The target is 1H-3-hydroxy-4-oxoquinaldine 2,4-dioxygenase: MPEVQLHGIRVSYDDQGQGEPVLLFMPGWCGSRRVFDELARRCAQWRRALALDWRGHGRSERTTDDFGFGDLVDDALAVIEASRAQEVVPVAMAHAGWVAIELRRRLGVRILKLVLLDWIVLDPPPPFLGALRSLQDPAQWQQTRDQLFSMWLHGLDIPALTYYVREDMGSYPFEMWARAGREISDAYAKAGSPLQALANLDTPVPVLHLYAQPEDPEYLAAQQSFGAAHPWFQVSKLEARSHFPMYEVPGEMAMVIERSVAA

The starting binder is a nanobody, numbered sequentially along its chain: QVQLQESGGGLVQPGGSLRLSCAASGSIFDDNIMGWYRQTPGNQRELVATIRSSGTIRYADSLKGRFTISRENAENTVYLQMNSLKPEDTAIYYCKYLQIPWFAISIEYWGQGTQVTVSS

This is the structural model for those sequences.
């Protein structure tokens, strides 16, 4: 497995397939590249696919030092540099989308497109912001995390997904969940909605938002309206029941991503 | 947990009317979508109409004008007024409650269904 050293921190990543543009799979906070195992393998049939673990996550170096959004941007930049990928398409799970936007700011047209997976791209709802605050509270964080896990798994019997949520994501301590709550809250507070942040880029980047949840028709309609006014933005709604559609419809996702990237 | 209790189905002549109701109880979220879907044997459930707690309404295109959805938020009850009924409207009508909760999570609950039969 390839690794890169960044100021004494070891960042691990997978590297599969051949051809540019290269897909860079970026997991969410308190997750790992394991969420992409099937999706990246399928995409690797057509082009090179990288999947990283952030510092403090997965197979990357665990640290007691604090870190934040800027450090995750540095991790992604280091992986791009070490892999020698020239043309890159970030494929970002949820709030890793903020890193994808910053990669476009830093690398310009080397970032050919952003693929955003299952992300709140509009204004964050107040209950979501409340949950992020509770994740930062030593007295409430574990109950809040467990409620999120139960809601994500509700009505599903998919062993690989259950393992990822309860055993992989469930393995991170309070300090990691509190950090996630802080950094996600700060990103929305500073930038507003992701769609507004994308519209404010100096040069538009093509964007595909590929998502399954929530099953909220106003959320879909608002994104379709935004796309009608912004030709660089496309939304594609998946017929999946969870926040983790790559465990339900990985073949469909791989085909949609490849068609979008090859276009 | 949410429980749905449907009523108002039955047998009706072509051109007739029925009014379905569905009451939701349990752990009700303020922001939710309630509505009606219908299913014939061997087919997937299809949208009939939905209404959000805010009042936003959606209809299946083919049913616009004949069916009217409304809700009483104080009672968490949704109604479907079905007019000018045709034999092709014969189906099991299911109430759906969609919890619009926290980030990137939606939870759906379904009623047990109520039969609507429009005699040919």
């Amino acid at each position: 497995m390839p690794e890169v050293q960044l100021h004494g921190i070891r960042v691990s990543y997978d590297d599969q397939g051949q051809g540019e543009p290269v897909l860079l799979f970026m997991p969410g906070w308190c997750g790992s590249r394991r969420v992409f195992d099937e999706l990246a393998r399928r995409c690797a049939q057509w082009r090179r696919a990288l999947a990283l673990d952030w510092r403090g996550h997965g197979r990357s170096e665990r640290t007691t030092d604090d870190f934040g959004f800027g450090d995750l941007v540095d991790d992604a930049l280091a992986v791009i540099e070490a892999s020698r990928a020239q043309e890159v398409v970030p494929v970002a799970m949820a709030h890793a989308g903020w890193v994808a936007i910053e990669l476009r700011r830093r690398l310009g047209v080397r970032i050919l497109k952003l693929v955003l997976l299952d992300w709140i791209v509009l204004d964050p709802p107040p209950p979501f912001l409340g949950a992020l605050r509770s994740l930062q509270d030593p007295a409430q964080w574990q109950q809040t995390r467990d409620q999120l896990f139960s809601m994500w798994l509700h009505g599903l019997d998919i062993p690989a997904l259950t393992y990822y949520v309860r055993e992989d994501m469930g393995s991170y301590p309070f300090e990691m969940w509190a950090r996630a709550g802080r950094e996600i809250s700060d990103a929305y507070a500073k930038a507003g909605s992701p769609l507004q942040a994308l519209a404010n880029l100096d040069t538009p980047v093509p964007v595909l938002h590929l998502y399954a949840q929530p099953e909220d028709p106003e959320y879909l309609a608002a994104q379709q309206s935004f796309g009608a006014a912004h030709p660089w933005f496309q939304v594609s709604k998946l017929e999946a029941r969870s926040h983790f559609p790559m465990y339900e419809v990985p073949g469909e996702m791989a085909m949609v991503i490849e068609r979008s990237v090859a276009a | 947990q949410v429980q749905l209790q449907e009523s108002g189905g039955g047998l009706v002549q072509p051109g007739g009317s029925l009014r379905l109701s569905c009451a939701a109880s349990g752990s009700i979220f303020d922001d939710n979508i309630m509505g009606w879907y219908r299913q014939t044997p061997g087919n997937q459930r299809e949208l009939v109409a939905t209404i959000r707690s805010s009042g936003t309404i959606r209809y299946a295109d083919s049913l616009k004008g004949r069916f009217t959805i409304s809700r009483e938020n104080a009672e968490n009850t949704v109604y479907l007024q079905m007019n000018s009924l045709k034999p092709e409207d014969t189906a099991i009508y299911y109430c759906k409650y969609l919890q619009i909760p926290w980030f990137a999570i939606s939870i759906e609950y379904w009623g047990q269904g109520t039969q609507v039969t429009v005699s040919s």

Every structure and every verdict on binding here comes from computation rather than experiment.

## Mutant 1: positions 103 and 107

Changing phenylalanine 103 to tyrosine and isoleucine 107 to serine, both in the binder's CDR3 loop, is disfavored by the calculation. In the starting design, Phe103 rests against target Ile120, and Ile107 against target Met151 and His154. Both substitutions bring hydroxyls to largely nonpolar contacts, a possible cost, but the mutant has no reliable pose to confirm this. The starting design remains the template, the sequence on which the next mutant is built.

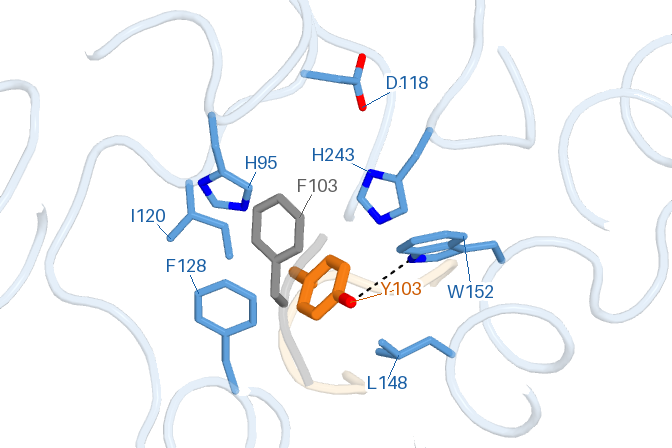
Phenylalanine 103 to tyrosine near target Ile120, Phe128 and Leu148, with the old side chain gray, the new one orange and target residues blue. Here and below, any dashes link polar atoms that lie close in one sampled model; the text counts only contacts that most of the models share.

## Mutant 2: positions 104 and 105

The calculation favors alanine 104 to phenylalanine with isoleucine 105 to threonine, and this becomes the template. Ala104 only grazes the target, whereas Phe104 lies against its Ile120, Pro125, Pro214 and Tyr219. Thr105 keeps the contact with target Met151, while binder Thr56 loses a hydrogen bond to target Glu218. A ring filling a hydrophobic recess is a plausible explanation, though neither substitution is tested alone.

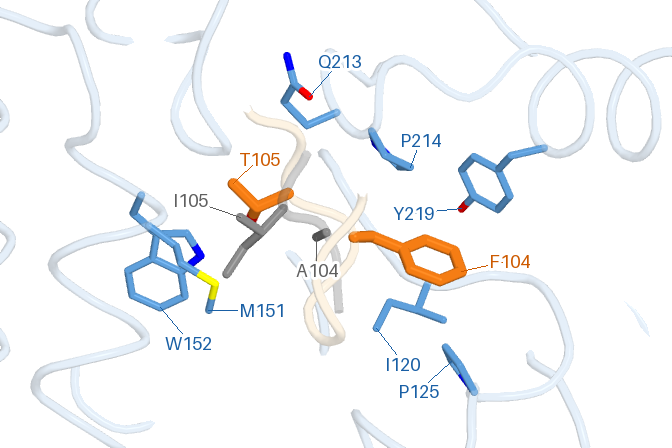
Alanine 104 to phenylalanine and isoleucine 105 to threonine, with target Ile120, Pro125, Met151, Pro214 and Tyr219.

## Mutant 3: positions 106 and 107

Serine 106 to glycine with isoleucine 107 to alanine is strongly disfavored. The template's Ser106 hydrogen-bonds to target Gln213 and the backbone of Glu215, and its Ile107 now leans on target His154. Glycine removes the hydroxyl and may loosen the loop, while alanine offers less surface. The mutant cannot be placed with confidence and is dropped.

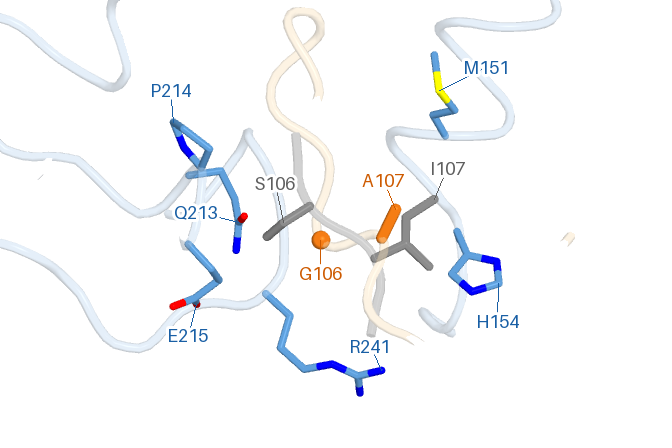
Serine 106 to glycine and isoleucine 107 to alanine, near target His154, Gln213 and Glu215.

## Mutant 4: positions 106 and 109

Pairing serine 106 to glycine with tyrosine 109 to serine is also heavily disfavored, leaving the template unchanged. No dependable pose emerges. Since binder Tyr109 only brushes target His154, suspicion falls on the loss of serine's hydrogen bonding, although the tyrosine could matter to the nanobody's own structure.

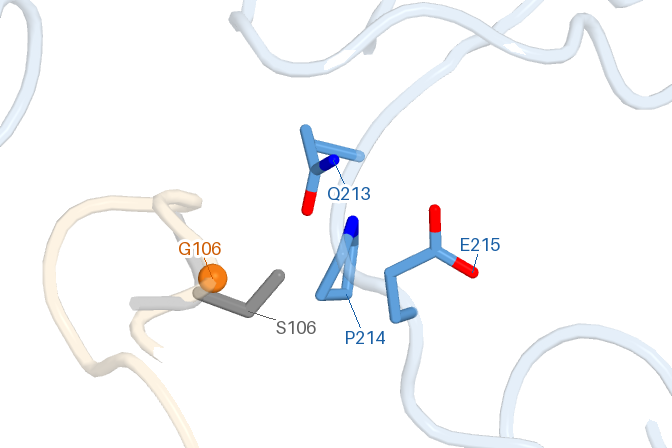
Serine 106 to glycine beside target Gln213, Pro214 and Glu215.

## Mutant 5: positions 52 and 103

The calculation strongly disfavors arginine 52 to alanine with phenylalanine 103 to tyrosine, so neither is kept. Arg52, in CDR2, forms salt bridges with target Asp216 and Glu218, which alanine cannot replace. Phe103 sits against target Phe128, Ala131 and Leu148 in this template. Lost charge pairing is a likely cost, but the pose is uncertain and tyrosine may contribute.

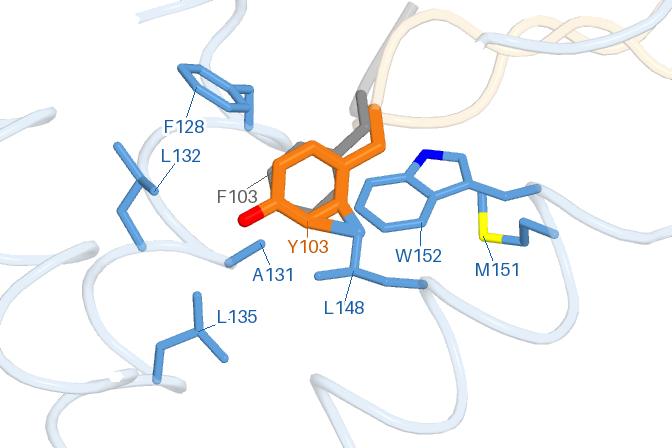
Phenylalanine 103 to tyrosine among target Phe128, Ala131 and Leu148.

## Mutant 6: positions 102 and 107

Tryptophan 102 to phenylalanine plus isoleucine 107 to glycine is disfavored by a wide margin and set aside. Binder Trp102 spreads over the target's helical residues Pro127, Phe128, Ala131, Leu148 and Met151. A smaller ring would cover less of this greasy patch, and glycine has no side chain to offer target His154. Either might explain the lack of a settled pose.

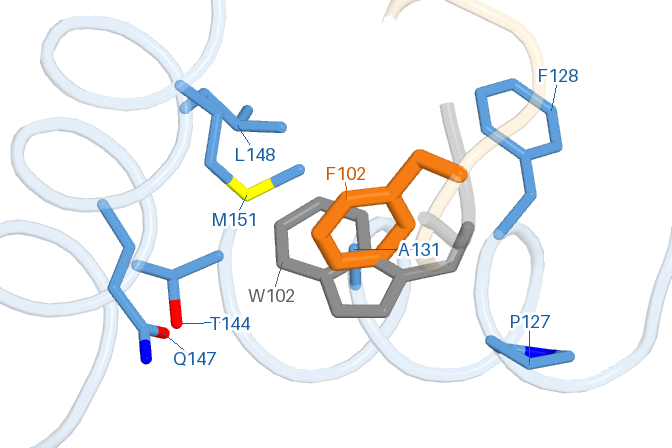
Tryptophan 102 to phenylalanine, with target Pro127, Phe128, Ala131, Leu148 and Met151.

## Mutant 7: positions 98 and 100

Leucine 98 to glycine with isoleucine 100 to lysine is sharply disfavored, and the template stays. In its CDR3, Leu98 touches target Glu215, and Ile100 touches target Pro214 and Asp216. Lysine might seem suited to this acidic loop, yet no credible pose results. Charge may not compensate for the nonpolar packing given up.

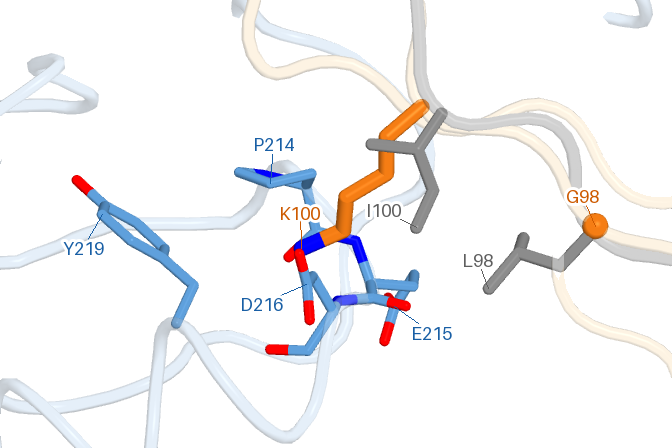
Leucine 98 to glycine and isoleucine 100 to lysine, overlaid on the template's pose near target Pro214, Glu215 and Asp216.

## Mutant 8: positions 56 and 98

Threonine 56 to asparagine together with leucine 98 to phenylalanine is strongly disfavored and discarded. Binder Thr56 contacts target Glu218, while Leu98 contacts target Glu215. Asparagine brings no charge to pair with glutamate, and a rigid ring may fit poorly where leucine sits. With the pose unresolved, both ideas are conjecture.

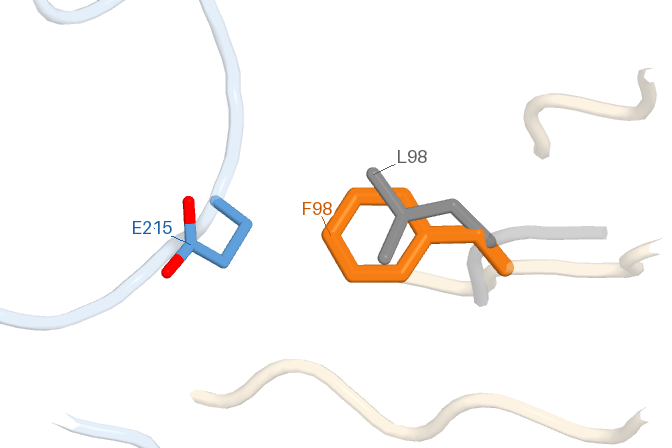
Leucine 98 to phenylalanine next to target Glu215.

## Mutant 9: positions 58 and 105

The calculation disfavors arginine 58 to tryptophan with threonine 105 to leucine, and the template is retained. Its Arg58, in CDR2, lies by target Pro217, and its Thr105 by target Met151. Both replacements could in principle pack against such nonpolar partners, so the old contacts do not explain the result, and no trustworthy new ones are available.

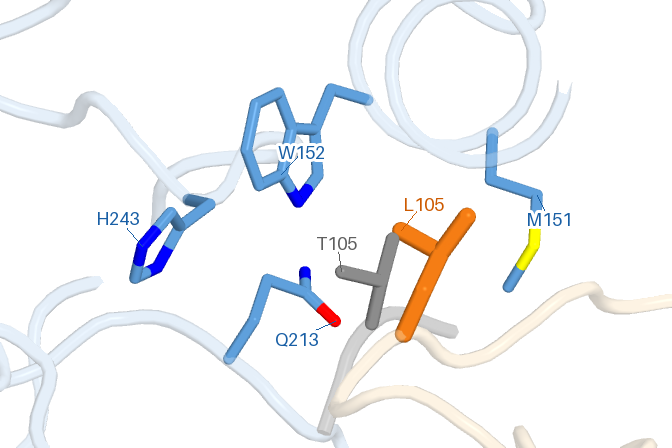
Threonine 105 to leucine near target Met151, Trp152 and Gln213.

## Mutant 10: positions 106 and 109

Serine 106 to threonine with tyrosine 109 to tryptophan is disfavored and goes no further. Threonine preserves the hydroxyl, but its extra methyl may crowd the target's Gln213 to Glu215 stretch. Tryptophan enlarges a binder residue that scarcely reaches target His154. The placement is too uncertain to apportion the loss.

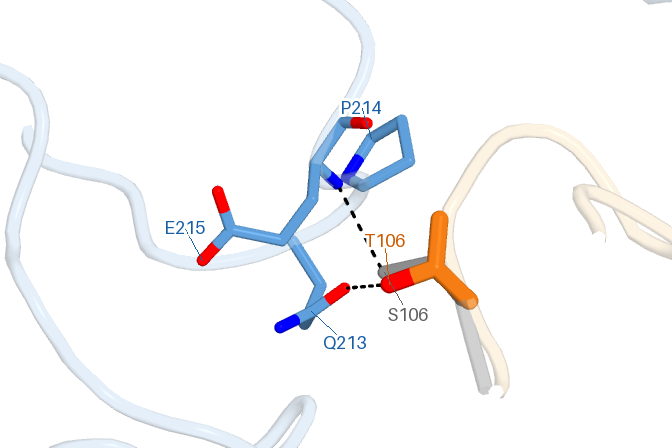
Serine 106 to threonine beside target Gln213, Pro214 and Glu215.

## Mutant 11: positions 58 and 106

Arginine 58 to glutamate combined with serine 106 to arginine is disfavored, so the template stands. Glutamate puts negative charge near target Pro217, which is flanked by acidic residues. Arginine is probably too long to reproduce serine's close hydrogen bonds with target Gln213 and Glu215. No firm pose is available to check either inference.

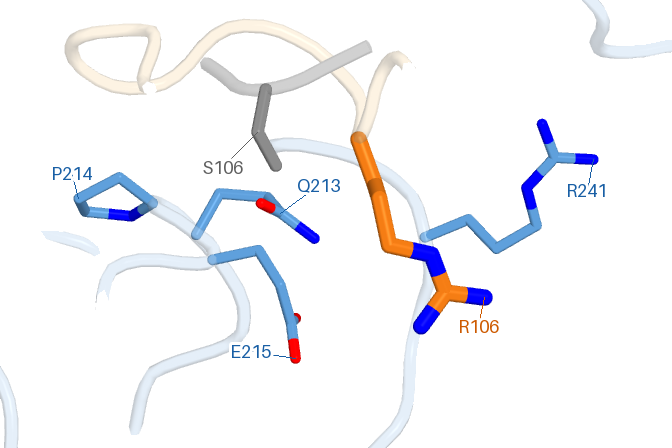
Serine 106 to arginine, with target Gln213, Glu215 and Arg241.

## Mutant 12: positions 106 and 107

The calculation heavily disfavors serine 106 to aspartate with isoleucine 107 to leucine, and neither carries forward. Aspartate cannot donate a side-chain hydrogen bond as serine does, and target Glu215 may repel it. Leucine reshapes the side chain facing target His154. The binder's position is again indeterminate.

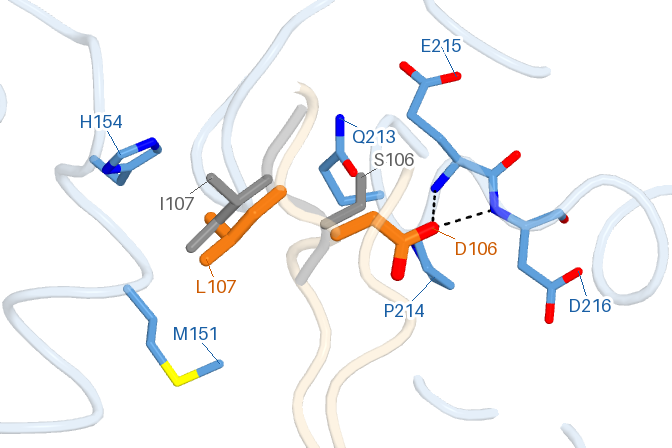
Serine 106 to aspartate and isoleucine 107 to leucine, near target His154, Gln213 and Glu215.

## Mutant 13: positions 100 and 102

Isoleucine 100 to histidine with tryptophan 102 to glutamine is strongly disfavored and left behind. Polar groups replace both the binder's isoleucine at target Pro214 and Asp216 and its broad ring over target Leu148 and Met151. Lost hydrophobic burial is a reasonable guess, though no convincing pose supports it.

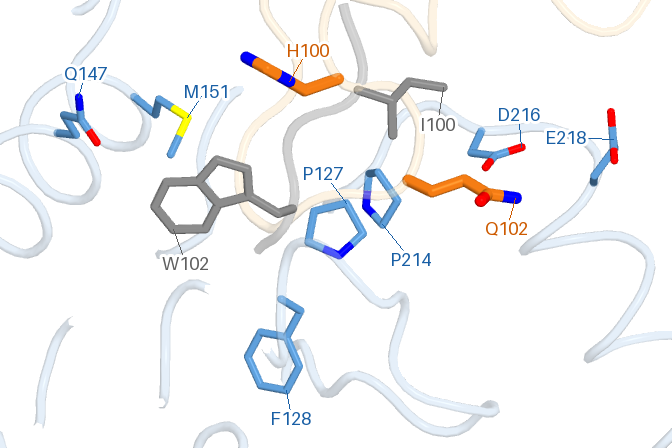
Isoleucine 100 to histidine and tryptophan 102 to glutamine, overlaid on the template's pose near target Phe128, Met151, Pro214 and Asp216.

## Mutant 14: positions 101 and 103

Proline 101 to phenylalanine with phenylalanine 103 to asparagine is favored by the calculation and becomes the template. Phe101 meets target Met151, as proline did. Asn103 gives up target Phe128 and Ala131, keeps Leu148 and adds Met151. Elsewhere, binder Tyr109 gains a hydrogen bond to target His154, and binder Ser106 stops packing against target Glu215. The loop may be settling differently; position 103, at least, can do without a ring here.

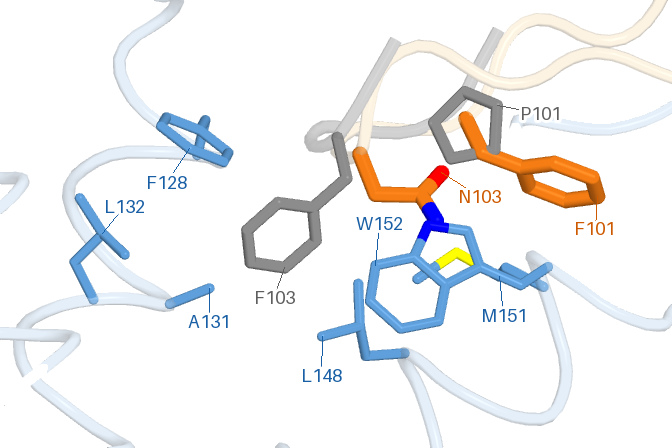
Proline 101 to phenylalanine and phenylalanine 103 to asparagine, with target Phe128, Leu148 and Met151.

## Mutant 15: positions 56 and 58

The calculation favors threonine 56 to arginine with arginine 58 to tyrosine, giving a new template. Where Thr56 simply touched target Glu218, Arg56 forms a salt bridge. Arg58 had only a glancing contact with target Pro217 by this stage, whereas Tyr58 lies against Glu218. Moving the positive charge may improve its reach to that carboxylate, but the substitutions are only tested together.

Other contacts shift too. The binder's framework Leu47 replaces its Ile33 against target Pro217, Leu98 reaches target Asp216, and Trp102 trades target Phe128 for Thr144. Binder Arg52 loses its packing against Glu218 but keeps the salt bridge.

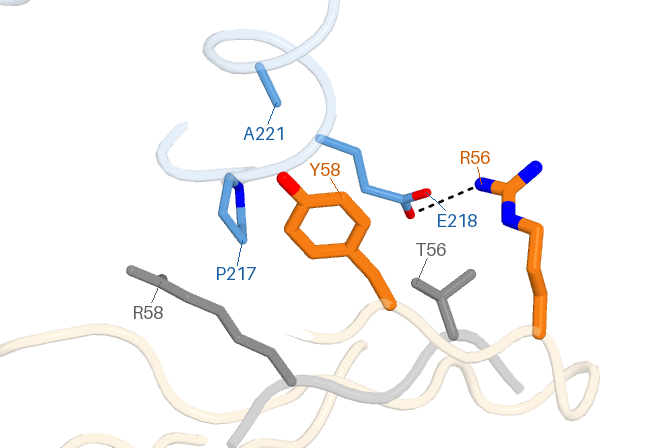
Threonine 56 to arginine and arginine 58 to tyrosine, beside target Pro217, Glu218 and Ala221.

## Mutant 16: positions 96 and 101

Lysine 96 to asparagine with phenylalanine 101 to leucine is favored, and both are kept. Binder Lys96 hydrogen-bonds to the backbone of target Glu215, while Asn96 makes no persistent target contact. Leu101 packs against target Met151, as phenylalanine did. These contacts do not account for the gain.

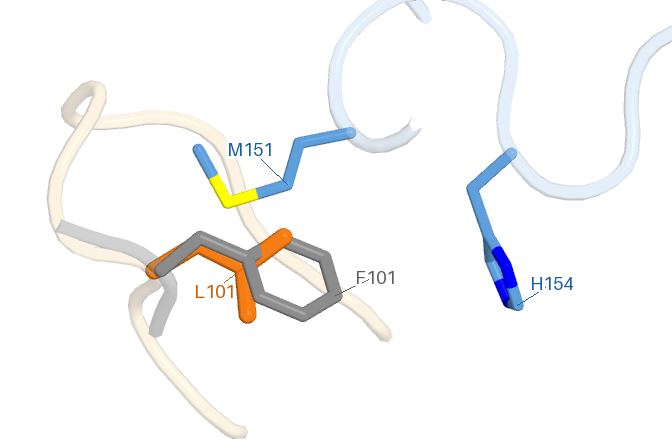
Phenylalanine 101 to leucine near target Met151 and His154.

## What the predictions favor

Mutant 16 is the best design overall, strongly favored over the start and with a confidently predicted interface: QVQLQESGGGLVQPGGSLRLSCAASGSIFDDNIMGWYRQTPGNQRELVATIRSSGRIYYADSLKGRFTISRENAENTVYLQMNSLKPEDTAIYYCNYLQILWNFTSIEYWGQGTQVTVSS

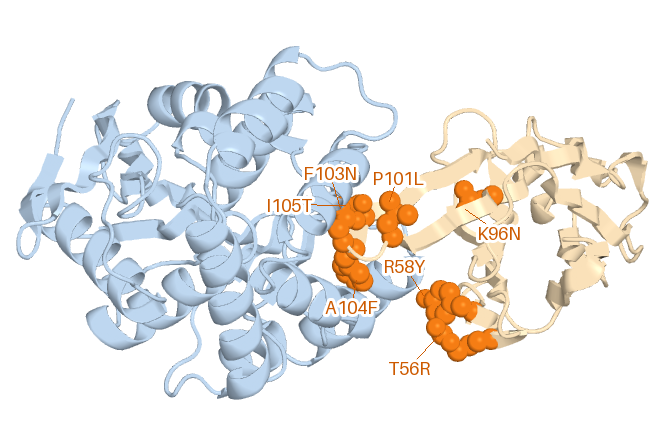
The final complex, with the target pale blue, the binder pale orange and side chains that differ from the start as orange spheres.

The predictions favor a binder that covers the target's nonpolar surface with CDR3. Trp102 spans the helical patch around target Leu148 and Met151, and Phe104 lies among target Ile120, Pro125, Pro214 and Tyr219. Binder position 101 accepts several nonpolar side chains against Met151, while the smaller, polar Asn103 and Thr105 suffice alongside.

At the target's acidic loop, the preferred arrangement is binder Arg52 paired with Asp216 and Glu218, Arg56 and Tyr58 at Glu218, Leu47 at Pro217, and Leu98 at Glu215 and Asp216. Binder Ser106 supplies a small hydrogen-bonding side chain for target Gln213 and the Glu215 backbone, with Ile107 resting on target His154.

The calculation argues against removing Arg52, shrinking Trp102, or replacing Leu98, Ile100, Ser106 or Ile107, though every such substitution has a partner that may share the blame. New negative charge near the acidic loop also looks unpromising, and binder Glu108 already sits close to the like charge of target Glu215.